A binder for this site on the phage head-tail joining protein domain-containing protein from Gemmata has to satisfy mixed chemistry. A target helix exposes leucines and an isoleucine among glutamine, serine and arginine side chains, and the neighbouring strands and loops add further charge. Nonpolar surface must be covered without leaving those polar groups short of partners. All structures and effects described here come from prediction, and no binding was measured.

Target sequence: MSRASRGQSALIARLRAAHAPDGALTYVRGAERIDLTGRAWFGRTVFSRIANAGGAAVVFGDRDYLIPKTELPWEPKKGDVVEEVVNGTAQKFEVLPPATGEPDWRYSDPGETLFRVHCKHKGPA

Starting design, a 74-residue minibinder: SVDKVVSILKEYLDKEFAVMKGNSPLLREFLQNLYTFLGIDVEYVTDEDVERVKKSTVEDVKKEVEKLTRSQLN

Each step mutates the reference, meaning the best design so far, and is compared with it. Mutations always refer to the binder.

The L26M variant is predicted to be no different from the reference in binding. L26, in the binder's second helix, rests against target A4 and hydrogen bonds through its backbone to target Q8. Methionine keeps the hydrogen bond and gives up the A4 contact, which therefore seems to contribute little. The starting design remains the reference.

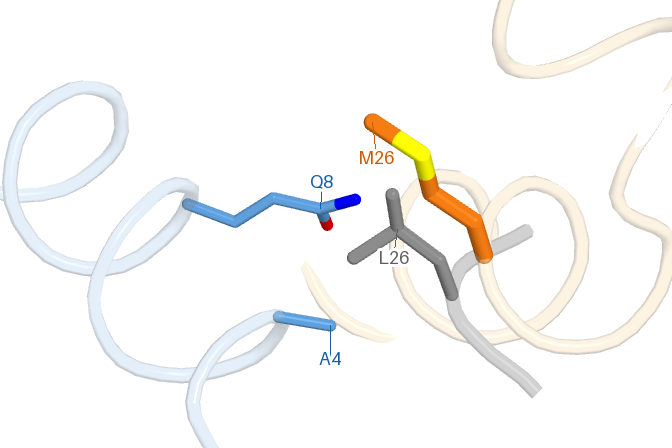
L26M beside target A4 and Q8, with the old side chain in gray, the new one in orange and target residues in blue. Only one of the repeated predictions is pictured each time, with dashes for its possible hydrogen bonds; some don't hold up in repeat predictions, and the text doesn't count them.

With Y12L, predicted binding deteriorates sharply. Y12, in the first helix, lies against target L11, and with leucine in its place the complex can no longer be modelled reliably. Leucine is hydrophobic but shorter and without a flat ring, so the size or shape of tyrosine probably matters here. Y12 is retained.

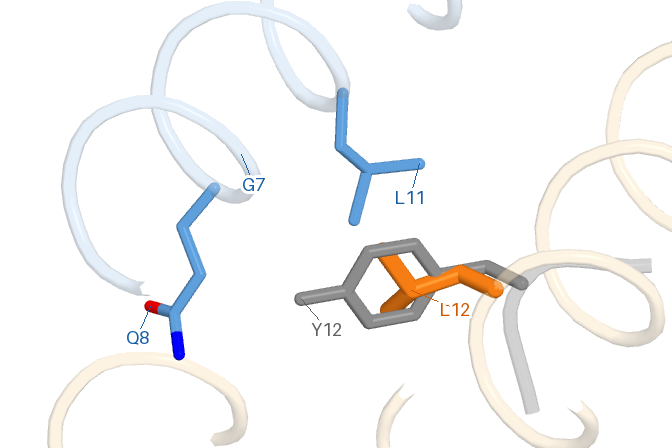
Y12L with target G7, Q8 and L11.

L73M is, by prediction, neutral for binding. Both side chains meet target H19 from the end of the binder's fourth helix. Methionine resembles leucine in bulk and nonpolar character, which plausibly lets it cover the histidine ring equally well. The reference is unchanged.

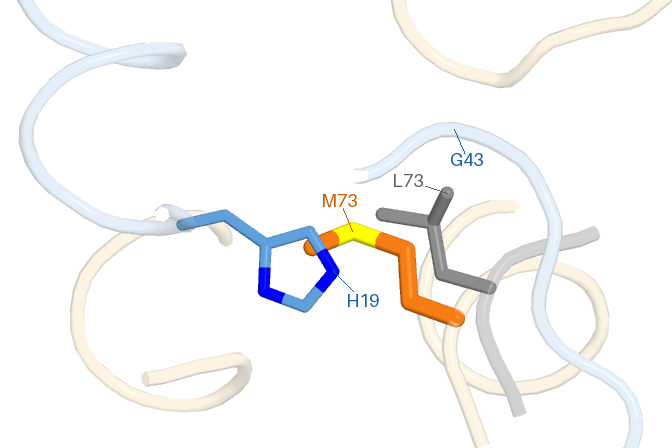
L73M with target H19 and G43.

With P25E+T36N, the binder is expected to bind the target more avidly. Position 25, in the second helix, has no persistent target contact as either residue. Further along that helix, T36 makes backbone-mediated hydrogen bonds with target S108 and R116 and leans on D109, whereas N36 only grazes S108, D109 and P110. The contacts thus do not explain the gain, and neither mutation can be credited alone. Both enter the reference.

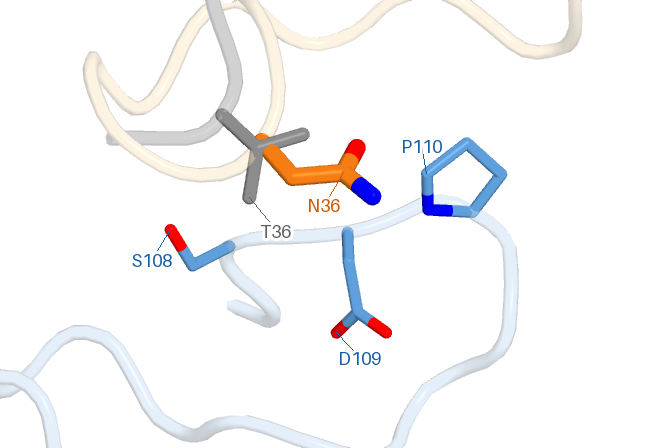
T36N with target S108, D109 and P110.

The L73E variant's modelled grip on the target is looser than before. The contact with target H19 disappears, and glutamate finds no lasting replacement. Since methionine is tolerated here, the position appears to need a nonpolar side chain, while a carboxylate is probably better accommodated in water. L73 stays.

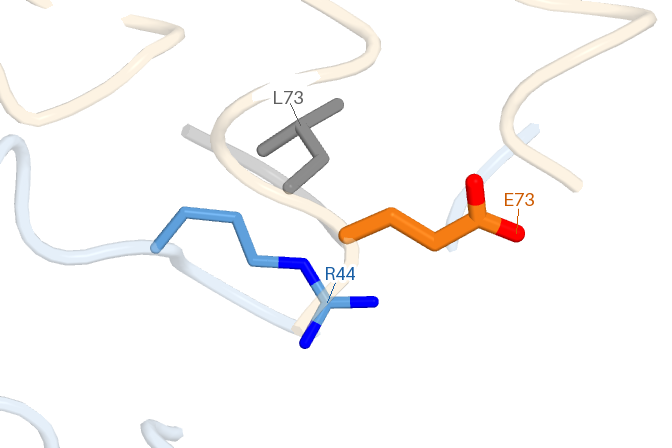
L73E with target R44, the old binder superimposed on the new pose.

F30Y+V42A lowers the binder's predicted affinity for the target. In the second helix, Y30 reproduces the backbone hydrogen bond to target Q8 and the contact with L11 that F30 makes. In the following loop, A42 sits against target P110, which V42 only brushes. No contact is lost, so the cause is unclear and could lie with the added hydroxyl, the smaller loop residue or both. The pair is dropped.

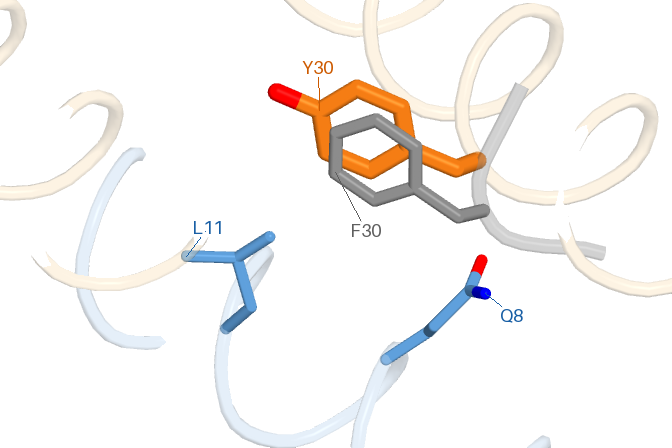
F30Y with target Q8 and L11.

The F30Y+F37W variant is computed to bind about as well as the reference. Y30 again preserves the contacts of phenylalanine. F37, in the second helix, lies across target L15 and R16; the larger tryptophan keeps L15 but exchanges R16 for H19, and binder Y44 comes to rest on target P110. F30Y may be harmless, which would implicate V42A in the previous step, but F37W could also be masking its cost. Neither mutation is kept.

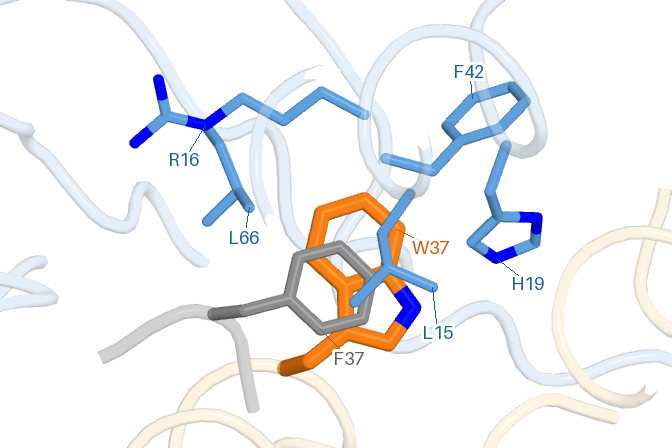
F37W with target L15, R16, H19, F42 and L66.

With E59K, predicted binding improves greatly. Position 59, in the fourth helix, has no stable contact with the target before or after. The changes appear elsewhere: binder D41 forms a salt bridge with target R106, binder Y44 meets target P110, and binder L73 reaches target G43. The effect is presumably indirect, with the charge reversal perhaps altering how the binder's helices and loop settle. E59K joins the reference.

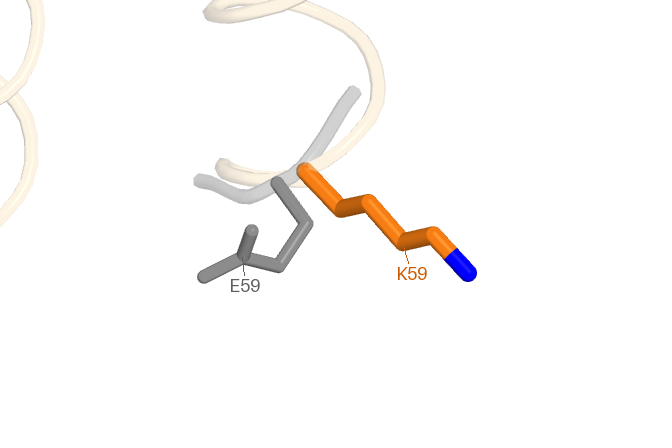
E59K, with no target residue near enough to be drawn.

K15E+N36T is a large predicted loss for binding. Position 15, in the first helix, stays clear of the target with either charge. In the current reference, N36 has a backbone-mediated hydrogen bond with target S108 and touches D109, and the restored threonine keeps only D109. The bridge from binder D41 to target R106 and the contact of binder Y44 with target P110 also vanish, although binder V42 now meets P110. This fits a preference for asparagine at 36, but K15E may account for some or all of the loss. Both are rejected.

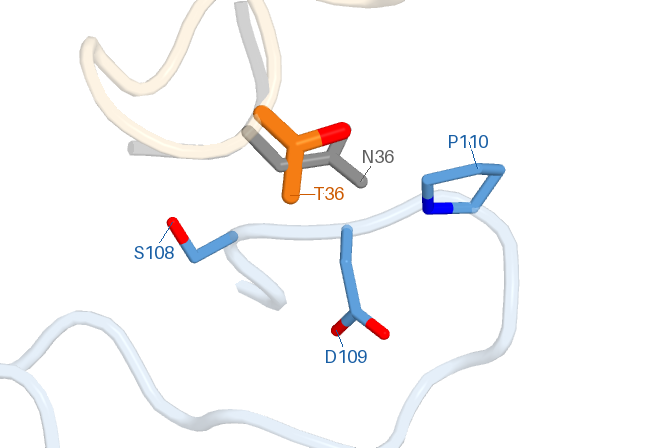
N36T with target S108, D109 and P110.

With F37E, the prediction is that the binder binds the target more avidly. Phenylalanine covers target L15 and R16 without complementing the arginine's charge. Glutamate gives up L15, lies along I12 and R16, and forms a salt bridge with R16. The charge pair is the likely source of the gain, with the glutamate's methylene groups still providing some nonpolar contact. F37E is carried forward.

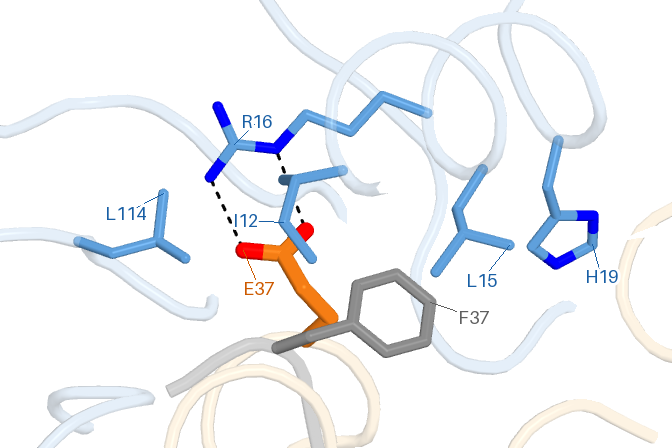
F37E with target I12, L15, R16, H19 and L114.

The L26A variant's predicted grip is neither appreciably tighter nor looser than before. Like methionine, alanine loses target A4 and retains the backbone hydrogen bond to Q8. Long and short side chains both serve, which suggests that the main chain does the useful work here. The reference keeps L26.

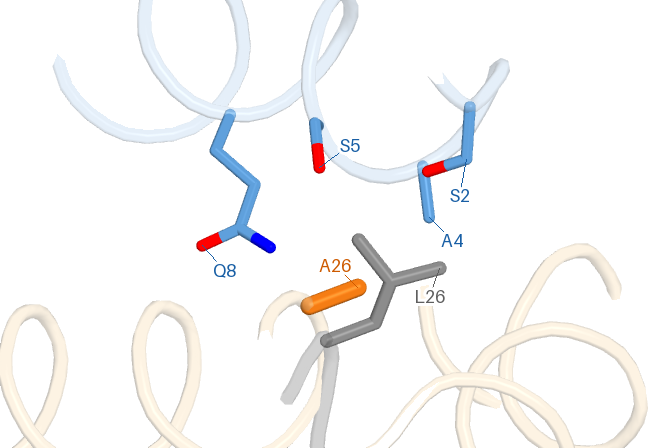
L26A with target S2, A4, S5 and Q8.

N36Y renders the binder much less potent in predicted binding. Tyrosine keeps the links to target S108 and D109, and adds a backbone-mediated hydrogen bond with R116 and contact with P110. These additions do not account for the decline. One possibility is that a bulky ring fits against this polar target loop only at the cost of strain or displaced water. N36 is retained.

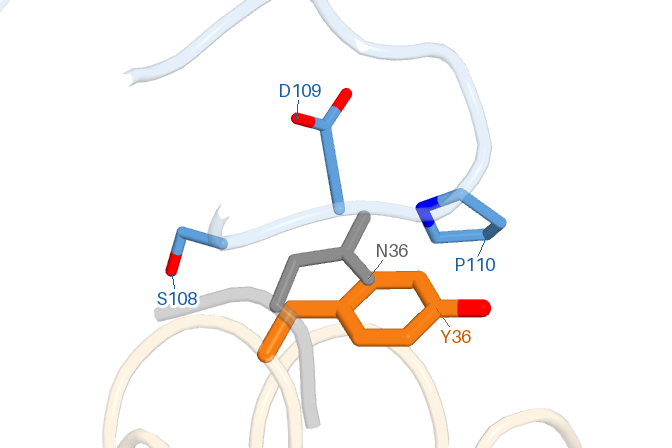
N36Y with target S108, D109 and P110.

The N74Q variant is predicted to bind much as the reference does. The binder's C-terminal residue makes a backbone-mediated hydrogen bond with target R44 in both forms. Lengthening the amide side chain by a methylene group apparently leaves that interaction undisturbed. The mutation is not adopted.

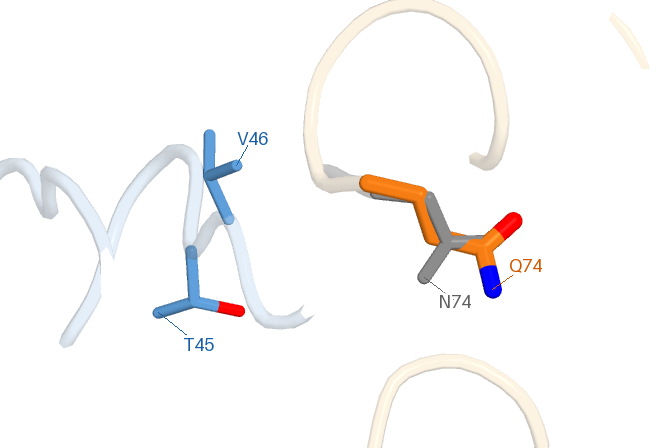
N74Q with target T45 and V46.

With L9H, computed binding deteriorates severely. L9, in the first helix, sits against target L15, and the histidine variant yields no trustworthy arrangement of the complex. A polar imidazole is probably a poor substitute in a leucine-to-leucine contact, and it may also disturb the binder's own packing. L9 stays.

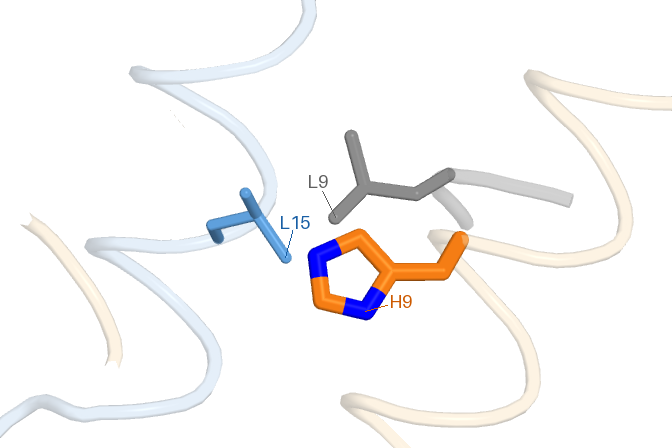
L9H with target L15.

I8Y is predicted to be a major loss for binding. I8, also in the first helix, fits against target R14 and L15. Tyrosine keeps both and extends to A18, but binder K4 loses target A18 and binder V5 loses target H19. The larger ring seems to push the start of the binder helix away from the target, so that its own added contact comes at its neighbours' expense. I8 is retained.

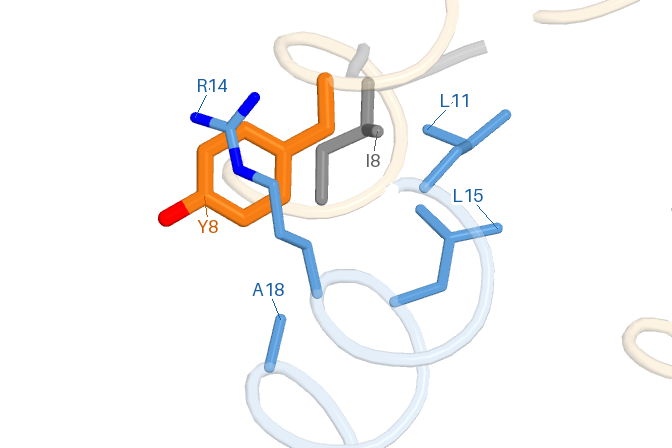
I8Y with target R14, L15 and A18.

With S71E, the binder is expected to bind the target about as avidly as before. S71, in the fourth helix, has a backbone-mediated hydrogen bond with target R44, while glutamate makes no consistent target contact. That bond appears dispensable, and the new negative charge finds no steady arginine partner. The reference is unchanged.

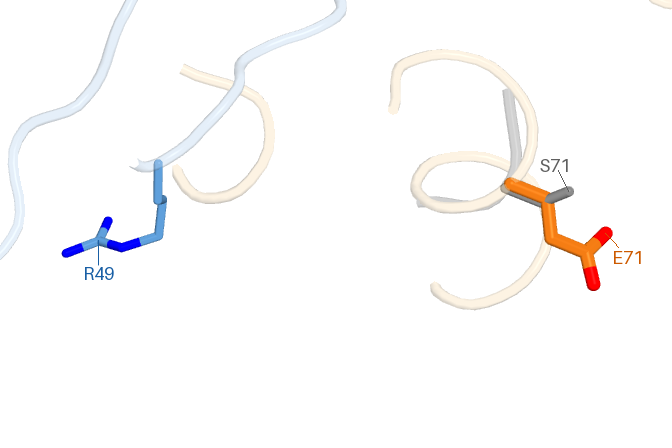
S71E with target R49.

The best design overall carries P25E+T36N+F37E+E59K. It is predicted to bind far better than the starting design, and its interface is modelled with confidence.

Final design: SVDKVVSILKEYLDKEFAVMKGNSELLREFLQNLYNELGIDVEYVTDEDVERVKKSTVKDVKKEVEKLTRSQLN

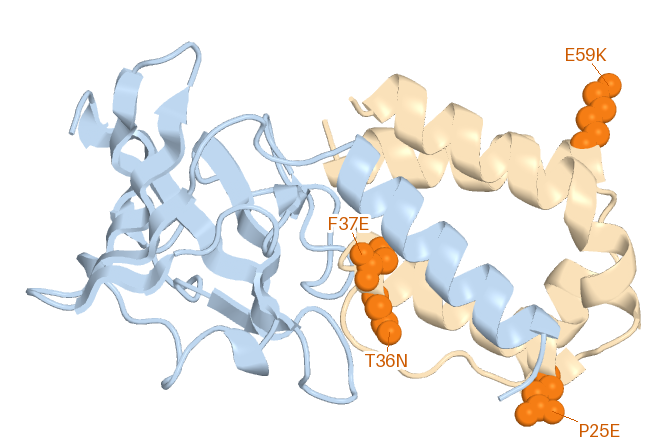
The final complex, with the target in pale blue, the binder in pale orange and side chains that differ from the start as orange spheres.

The predictions favor a binder that covers target L11 and L15 with closely fitted side chains from its first helix: a compact aliphatic residue at 8, leucine at 9 and an aromatic ring at 12. Extra bulk at 8, polarity at 9 and a smaller residue at 12 each carry a large predicted cost. Around this patch, binder E11 pairs with target R14, and E29, N33 and the backbone at 26 and 30 hydrogen bond with target S5 or Q8, although the E11, E29 and N33 side chains are untested.

At 37, the predictions favor an acidic residue that pairs with target R16 over phenylalanine. At 36, beside target S108 and D109, they favor small, polar asparagine over tyrosine, while its advantage over threonine is never isolated. Position 73 needs a nonpolar side chain such as leucine or methionine against target H19, and glutamate is best avoided there. Positions 26, 71 and 74 tolerate the substitutions tried. Lysine at 59 is strongly favored despite lying outside the interface, whereas the added contacts of tyrosine at 8 and 36 accompany much weaker predicted binding.